# Mutating a nanobody against a HepT-like protein

The target is a HepT-like domain-containing protein from the Terrabacteria group.

Target sequence: MSHDDYRVLAARIRAELEDIERVVDKAERAVRLIHQQPEEDLYVDAAAHNLHDFYSALERLFLQIAKVVDRSVPEGERWHRDLLEQMCLPMSTLRPSVIEANTASQLDEYLRFRHVVRNVYSFHIHPQRVVQLVDAMRPLFQEVAEQLKQFAQLLEQWSGEAERG

Starting nanobody, numbered sequentially like the target: QVQLVESGGGLVQAGGSLRLSCVVSGSISSRYVMGWYRQAPGKQRELVAAIFDDGGTNYVDSVKGRFTISKDNAKKTVYLQMNSLKPEDTADYFCNLHAFGSPAVNVWGQGTQVTVSS

The two are predicted to dock like this:
């Protein structure tokens, strides 16, 4: 088992969480502008783009965990959903669950929304749905970020250079 | 407040056996990993073995086949059975509990010395 790989993965988790928080900040700023200028549809596009980037960044981290720790990456047409499900399962002898089932359930709404963003023109995206998702985004980010930080701490301890929490 | 108390270290001849114990006091969540770590003089603390809440185990390569981690949920105790001990196993051995949740718990014992003489 490569302890260097675990150290690198933990550092990547921590760095990516800082970038994801900036994505949340941008989404929240876009929603404030929607409320101030409701006739302007470009702010809806900005918020939707940041909702897309939010899930995509988390998914990249989940893929790295599946590749580095699990040594098993989902394949096939449903791989996006299978990956999210894999993160909330313990992998006996390898790792505890990465995220809690309730957190995964909330993240599923953002995965579904990303699919819409990728497959429709921006003018078909409903502003009320975008605002609803952004309003719930920061509490969800705080949940998943804390869970990922706890997982990163475990990886750091297993690599032999963990800082005490 | 969760605390860990290790015991079972000592001096043993190469080829001998020791059993370390780690007693957990306090309440912990159902989602956790416990482990034994060791630190030799001048070296970094390293994982030796881990045991998960579901009973699964993992070992570093240098101890596979010689050491066994186990738990007794009724006694809230985790064990490390160390067989076929070698001088390079000489270290201070630490128990760790990493419980996930809100709040998370990450606690260490004070350690127990194992010395293997040739």
């Amino acid at each position: 088992m490569s302890h260097d790989d675990y150290r690198v993965l933990a550092a990547r988790i921590r760095a990516e969480l800082e970038d994801i928080e900036r994505v949340v900040d941008k989404a929240e700023r876009a929603v404030r502008l929607i409320h101030q200028q409701p006739e302007e549809d470009l702010y809806v596009d900005a918020a939707a783009h940041n909702l897309h980037d939010f899930y995509s960044a988390l998914e990249r981290l989940f893929l790295q965990i599946a590749k580095v720790v699990d040594r098993s990456v989902p394949e096939g047409e449903r791989w996006h959903r299978d990956l999210l499900e894999q993160m909330c399962l313990p992998m006996s002898t390898l790792r505890p669950s990465v995220i809690e089932a309730n957190t995964a359930s909330q993240l599923d709404e953002y995965l579904r929304f990303r699919h819409v963003v990728r497959n429709v023109y921006s003018f078909h995206i409903h502003p009320q749905r975008v605002v609803q998702l952004v309003d719930a985004m920061r509490p969800l980010f705080q949940e998943v970020a804390e869970q990922l930080k706890q997982f990163a701490q475990l990886l750091e301890q297993w690599s032999g250079e963990a800082e005490r929490g | 407040q969760v605390q860990l108390v290790e015991s079972g270290g000592g001096l043993v001849q190469a080829g001998g056996s020791l059993r370390l114990s780690c007693v957990v006091s306090g309440s912990i969540s159902s989602r956790y990993v416990m482990g034994w770590y060791r630190q030799a003089p001048g070296k970094q603390r390293e994982l030796v073995a881990a045991i998960f809440d579901d009973g699964g185990t993992n070992y570093v390569d240098s101890v596979k086949g010689r050491f066994t981690i186990s738990k007794d949920n009724a006694k809230k105790t985790v064990y490390l059975q160390m067989n076929s001990l070698k001088p390079e196993d000489t270290a201070d051995y630490f128990c760790n509990l990493h419980a996930f949740g809100s709040p998370a718990v990450n606690v260490w014992g004070q350690g127990t010395q194992v010395t293997v003489s040739s």

Every structure and every verdict on binding here is a prediction from a modeled interface, not a measurement.

## R31I

Q: What happens when CDR1 takes the mutation R31I?

A: The calculation strongly disfavors it. The binder's R31 hydrogen-bonds to target S97, including its backbone, and forms a salt bridge with target E100. Isoleucine's side chain can do neither, and the mutant has no reliable placement. This spot probably needs a polar group. The starting design remains the running best.

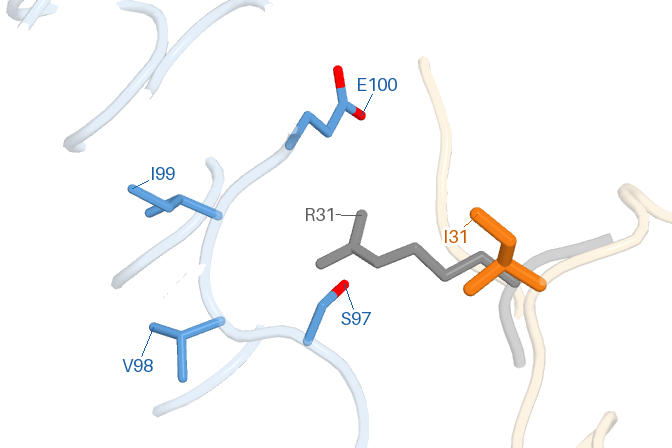
R31I is overlaid on the earlier pose beside target S97 and E100, with the old side chain gray, the new one orange and the target blue. These views use one predicted model apiece and draw its polar contacts as dashes; the text counts only contacts that most of the models share.

## F100Y

Q: How does F100Y, in CDR3, fare?

A: It is predicted to be very damaging and is dropped. The binder's F100 rests against target P96 and Q150, whereas the tyrosine mutant finds no convincing pose. The only addition is a hydroxyl, which may lack room or a hydrogen-bond partner here.

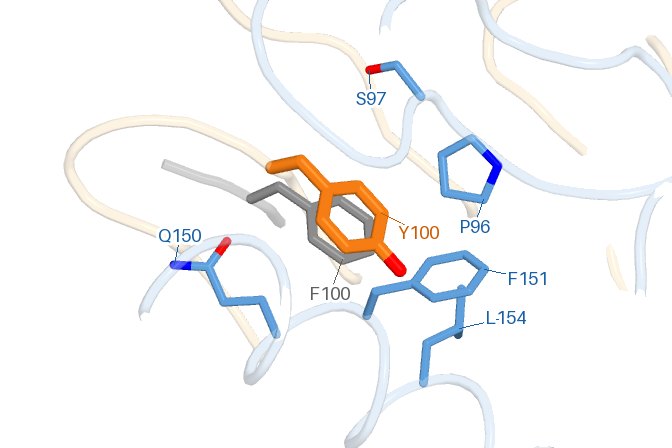
F100Y is shown with target P96, Q150, F151 and L154.

## Y59T and V105A

Q: What comes of pairing Y59T in CDR2 with V105A in CDR3?

A: The pair is favored by the calculation, and this mutant becomes the running best. Neither position touches the target steadily, before or after. The binder's H98 gains a hydrogen bond to target Q157, so the effect may be indirect, but the contacts do not show how it arises or which mutation is responsible.

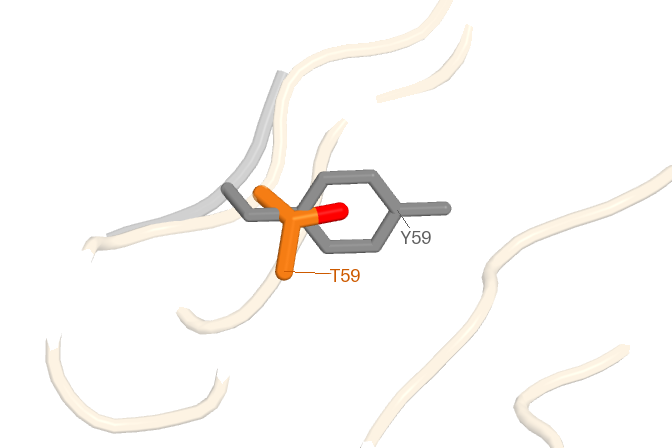
Y59T is shown, with no target residue close enough to draw.

## F52T and A104G

Q: How does the model respond to F52T in CDR2 with A104G in CDR3?

A: It rates this mutant far less likely to bind, so both mutations are discarded. The binder's F52 lies across target T93, L94, R95, P96 and W158, while A104 touches target Q150. With both side chains cut down, no dependable pose emerges. Losing the broad aromatic surface is a plausible cause, though the glycine may contribute.

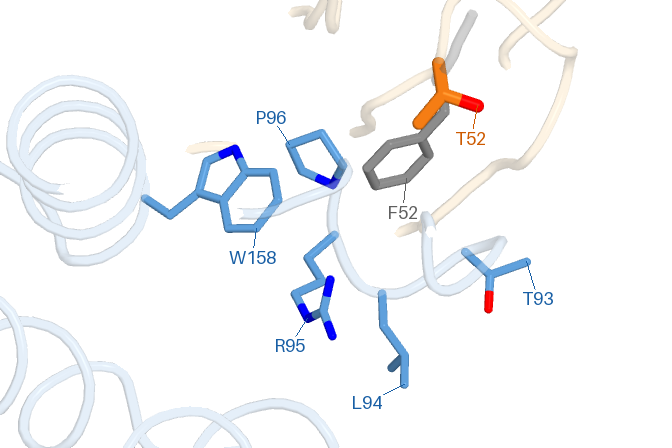
F52T is overlaid on the earlier pose with target T93, L94, R95, P96 and W158.

## G56R and H98E

Q: What follows from G56R in CDR2 together with H98E in CDR3?

A: The combination is predicted to be highly damaging, and the running best stands. Beforehand, the binder's G56 grazes target S92 and T93, and H98 contacts target Q153, L154 and Q157. The mutant docks differently: R56 meets target P74 and hydrogen-bonds to Q86, while E98 lies against target P90 and hydrogen-bonds to S92. Either new charge could have upset the original arrangement.

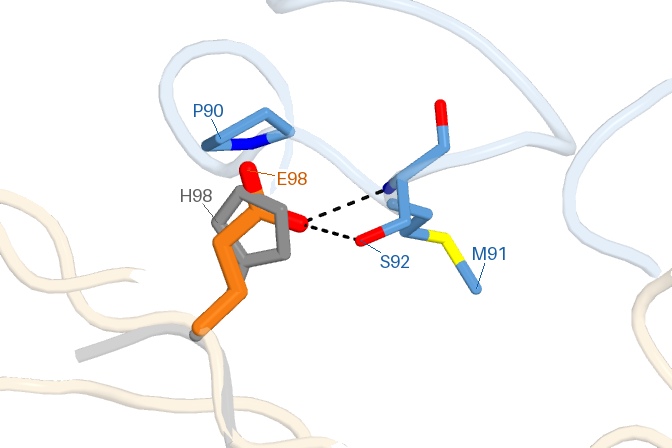
H98E is shown with target P90, M91 and S92, with the old binder overlaid on the new pose.

## F100Y and A104I

Q: What is the verdict on F100Y plus A104I, both in CDR3?

A: The pair is heavily disfavored by the calculation and set aside. In the running best, F100 sits against target P96, Q150 and L154, and A104 against Q150. The mutant cannot be placed with confidence. Since F100Y alone has that effect on the starting design, we learn little about the isoleucine beyond its failure to compensate.

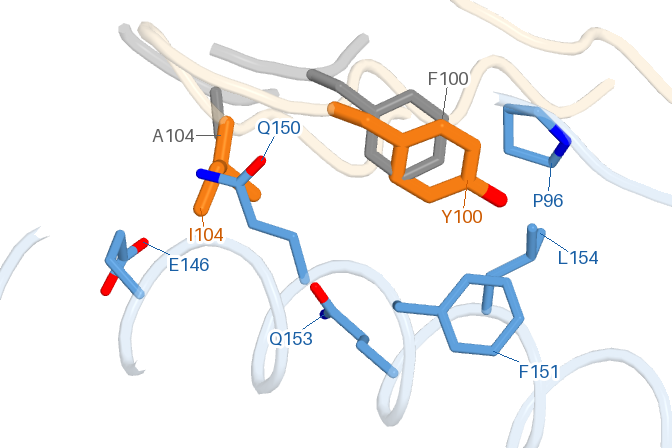
F100Y and A104I are overlaid on the earlier pose near target P96, Q150, F151 and L154.

## F52G and H98Q

Q: Where do F52G in CDR2 and H98Q in CDR3 lead?

A: By the model, to a mutant much less likely to bind, which is not kept. Glycine removes the ring covering target T93 to P96 and W158, and glutamine replaces the ring beside target Q153, L154 and Q157. No trustworthy pose remains. Lost packing is a reasonable explanation, but the two mutations cannot be separated.

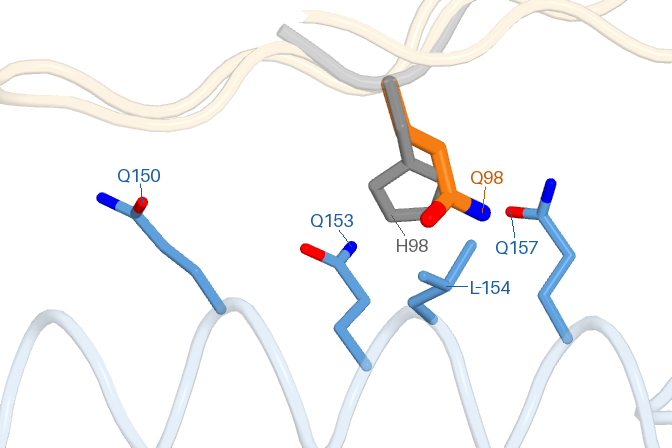
H98Q is overlaid on the earlier pose with target Q150, Q153, L154 and Q157.

## H98Y

Q: What does H98Y do in CDR3?

A: It is predicted to be advantageous and joins the running best. Histidine packs against target Q153 and L154 and hydrogen-bonds to Q157. Tyrosine gives up that bond but keeps the packing, extends it to Q150, and hydrogen-bonds to Q153 and the Q150 backbone. The binder's D54 also comes to touch target S92. A larger ring with a polar tip seems to suit this helix, where leucine lies among glutamines.

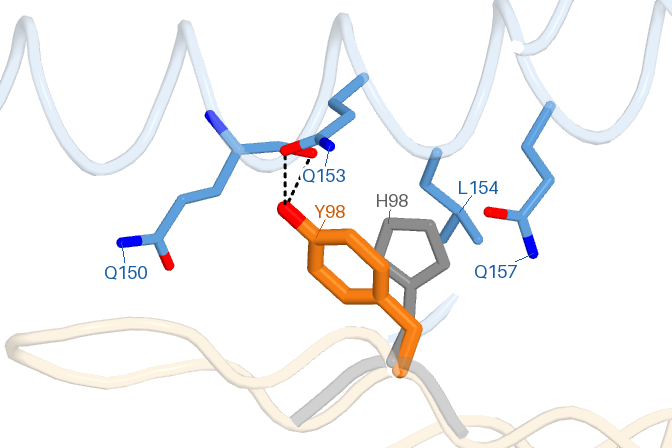
H98Y is shown with target Q150, Q153, L154 and Q157.

## R31N

Q: How does R31N, in CDR1, turn out?

A: The mutant is more likely to bind, by the model, and takes over as the running best. Asparagine rests against target S97 and keeps the hydrogen bond to its backbone, while the other S97 bond and the salt bridge to target E100 disappear. The binder's V33 also gains contact with target L154. Taken with R31I, this suggests that the backbone bond matters more than the charge.

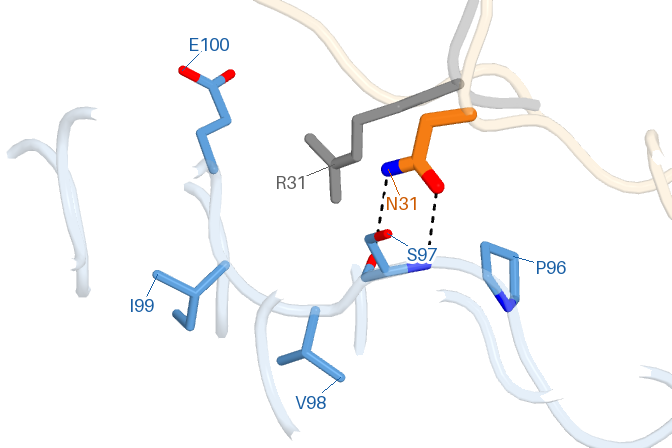
R31N is shown with target residues P96 to E100.

## N96D and G101Y

Q: What results from combining N96D and G101Y in CDR3?

A: The calculation disfavors them by a wide margin, and neither is carried forward. Aspartate retains the hydrogen bond that the binder's N96 makes to target Q157. The backbone bond from G101 to target Q150 is lost, and Y101 leans on target E100 instead. The bulky residue may distort the loop, though the new negative charge could also be costly.

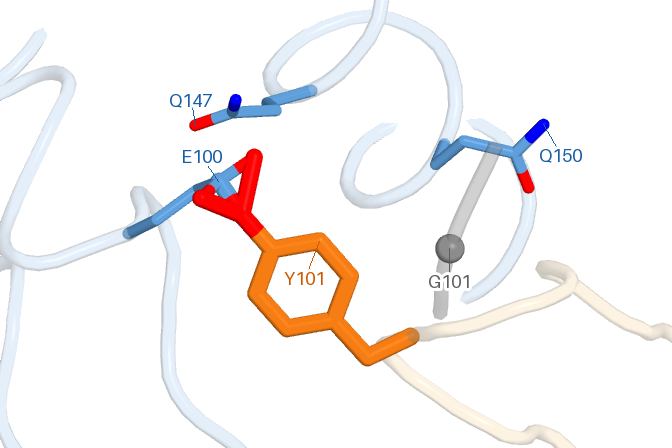
G101Y is shown with target E100, Q147 and Q150.

## Y98L and G101L

Q: How do the CDR3 mutations Y98L and G101L compare with the running best?

A: They are predicted to be severely damaging and are left behind. L98 still touches target Q153 and L154 but loses tyrosine's hydrogen bonds and its contact with Q150. L101 trades glycine's backbone bond to Q150 for packing against target E100 and Q147. Elsewhere, the binder's N106 gains contact with target Q153, and V33 loses target W158. Both mutations give up a hold on Q150, so either may be responsible.

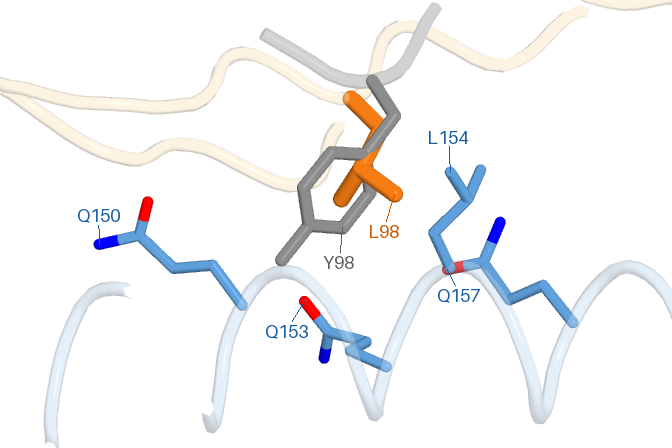
Y98L is shown with target Q150, Q153, L154 and Q157.

## T59V and F100N

Q: What about T59V in CDR2 alongside F100N in CDR3?

A: This mutant is less likely to bind, by the model, so the running best is unchanged. Binder position 59 still makes no steady contact. F100 nestles among target P96, Q150, F151 and L154, whereas N100 touches target Q147 and hydrogen-bonds to the backbones of target V98 and Q147. Those bonds probably cannot repay the lost hydrophobic packing, although an indirect effect of T59V is possible.

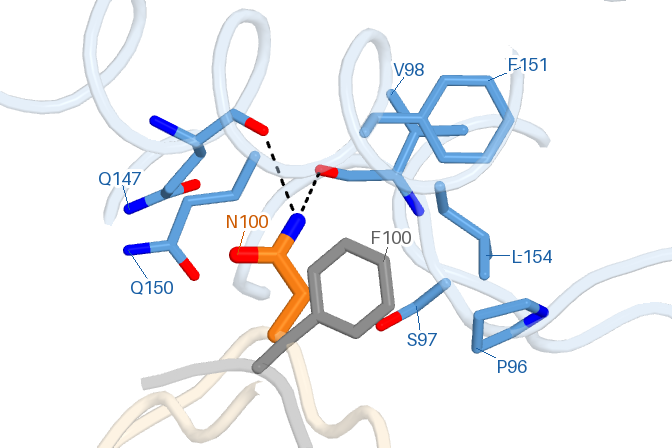
F100N is shown with target P96, V98, Q147, Q150, F151 and L154.

## N96L

Q: What is the effect of N96L in CDR3?

A: The calculation disfavors it, and asparagine stays. Leucine touches target Q157 but cannot hydrogen-bond to it as N96 does. The bonds from the binder's Y37 to Q157 and from Y98 to the target's Q150 backbone also vanish, although N106 gains one to target Q153. The binder's N96 appears to support a wider polar network.

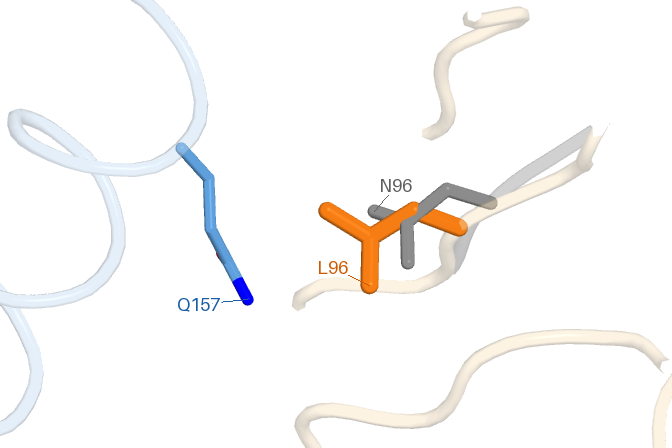
N96L is shown with target Q157.

## Y32F

Q: How is Y32F, in CDR1, judged?

A: It is predicted to be tolerated, ranking about level with the running best, which it does not replace. Either ring only brushes target P96, so the hydroxyl seems to contribute little to this interface.

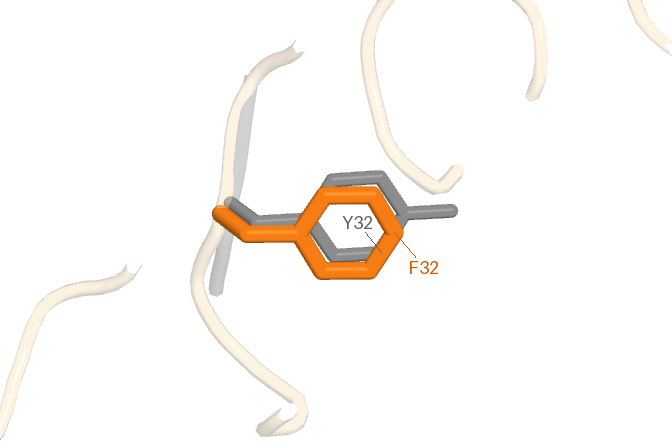
Y32F is shown, with no target residue near enough to draw.

## Y98Q

Q: What does the model make of Y98Q in CDR3?

A: It finds the mutant far less likely to bind, and tyrosine is retained. Glutamine still hydrogen-bonds to target Q153 and touches L154, but no longer engages Q150. The binder's V33 also loses target L154 and W158, and W108 loses target Q157, while N106 gains contact with Q153. Polarity alone appears insufficient without the ring's reach and packing surface.

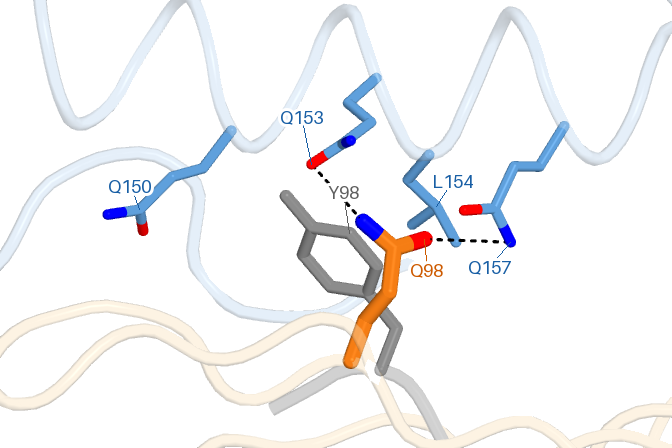
Y98Q is shown with target Q150, Q153, L154 and Q157.

## What this target wants

The best design overall carries R31N, Y59T, H98Y and V105A. It has a confidently modeled interface and is predicted to be far more likely to bind than the start.

Final sequence: QVQLVESGGGLVQAGGSLRLSCVVSGSISSNYVMGWYRQAPGKQRELVAAIFDDGGTNTVDSVKGRFTISKDNAKKTVYLQMNSLKPEDTADYFCNLYAFGSPAANVWGQGTQVTVSS

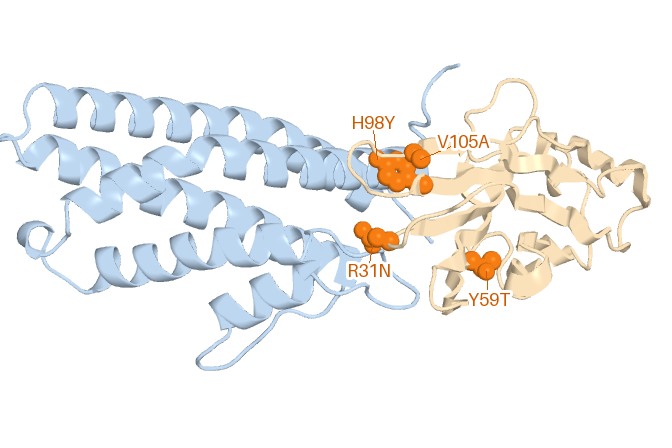
The final complex has the target in pale blue, the binder in pale orange and the mutated side chains as orange spheres.

The predictions favor aromatic packing across the target's S92 to S97 loop and its Q150 to W158 helix. The binder's F52 covers target T93 to P96 and W158, F100 fits among target P96, Q150, F151 and L154, and Y98 both packs and hydrogen-bonds along the helix. Binder V33, Y37 and L47 add contact with target W158.

Around that core, they favor neutral polar side chains: the binder's N31 for the backbone of target S97, and N96, with Y37 and N106, for target Q157. Glycine at binder position 101 preserves a backbone bond to target Q150. T59 and A105 are favored as a pair, for reasons the contacts leave unclear.

The calculation argues against isoleucine at binder position 31, leucine at 96, glutamine at 98 and tyrosine at 100. Shrinking F52 or F100, enlarging G101, and adding charge at 56, 96 or 98 also look unfavorable, though that evidence comes only from paired mutations.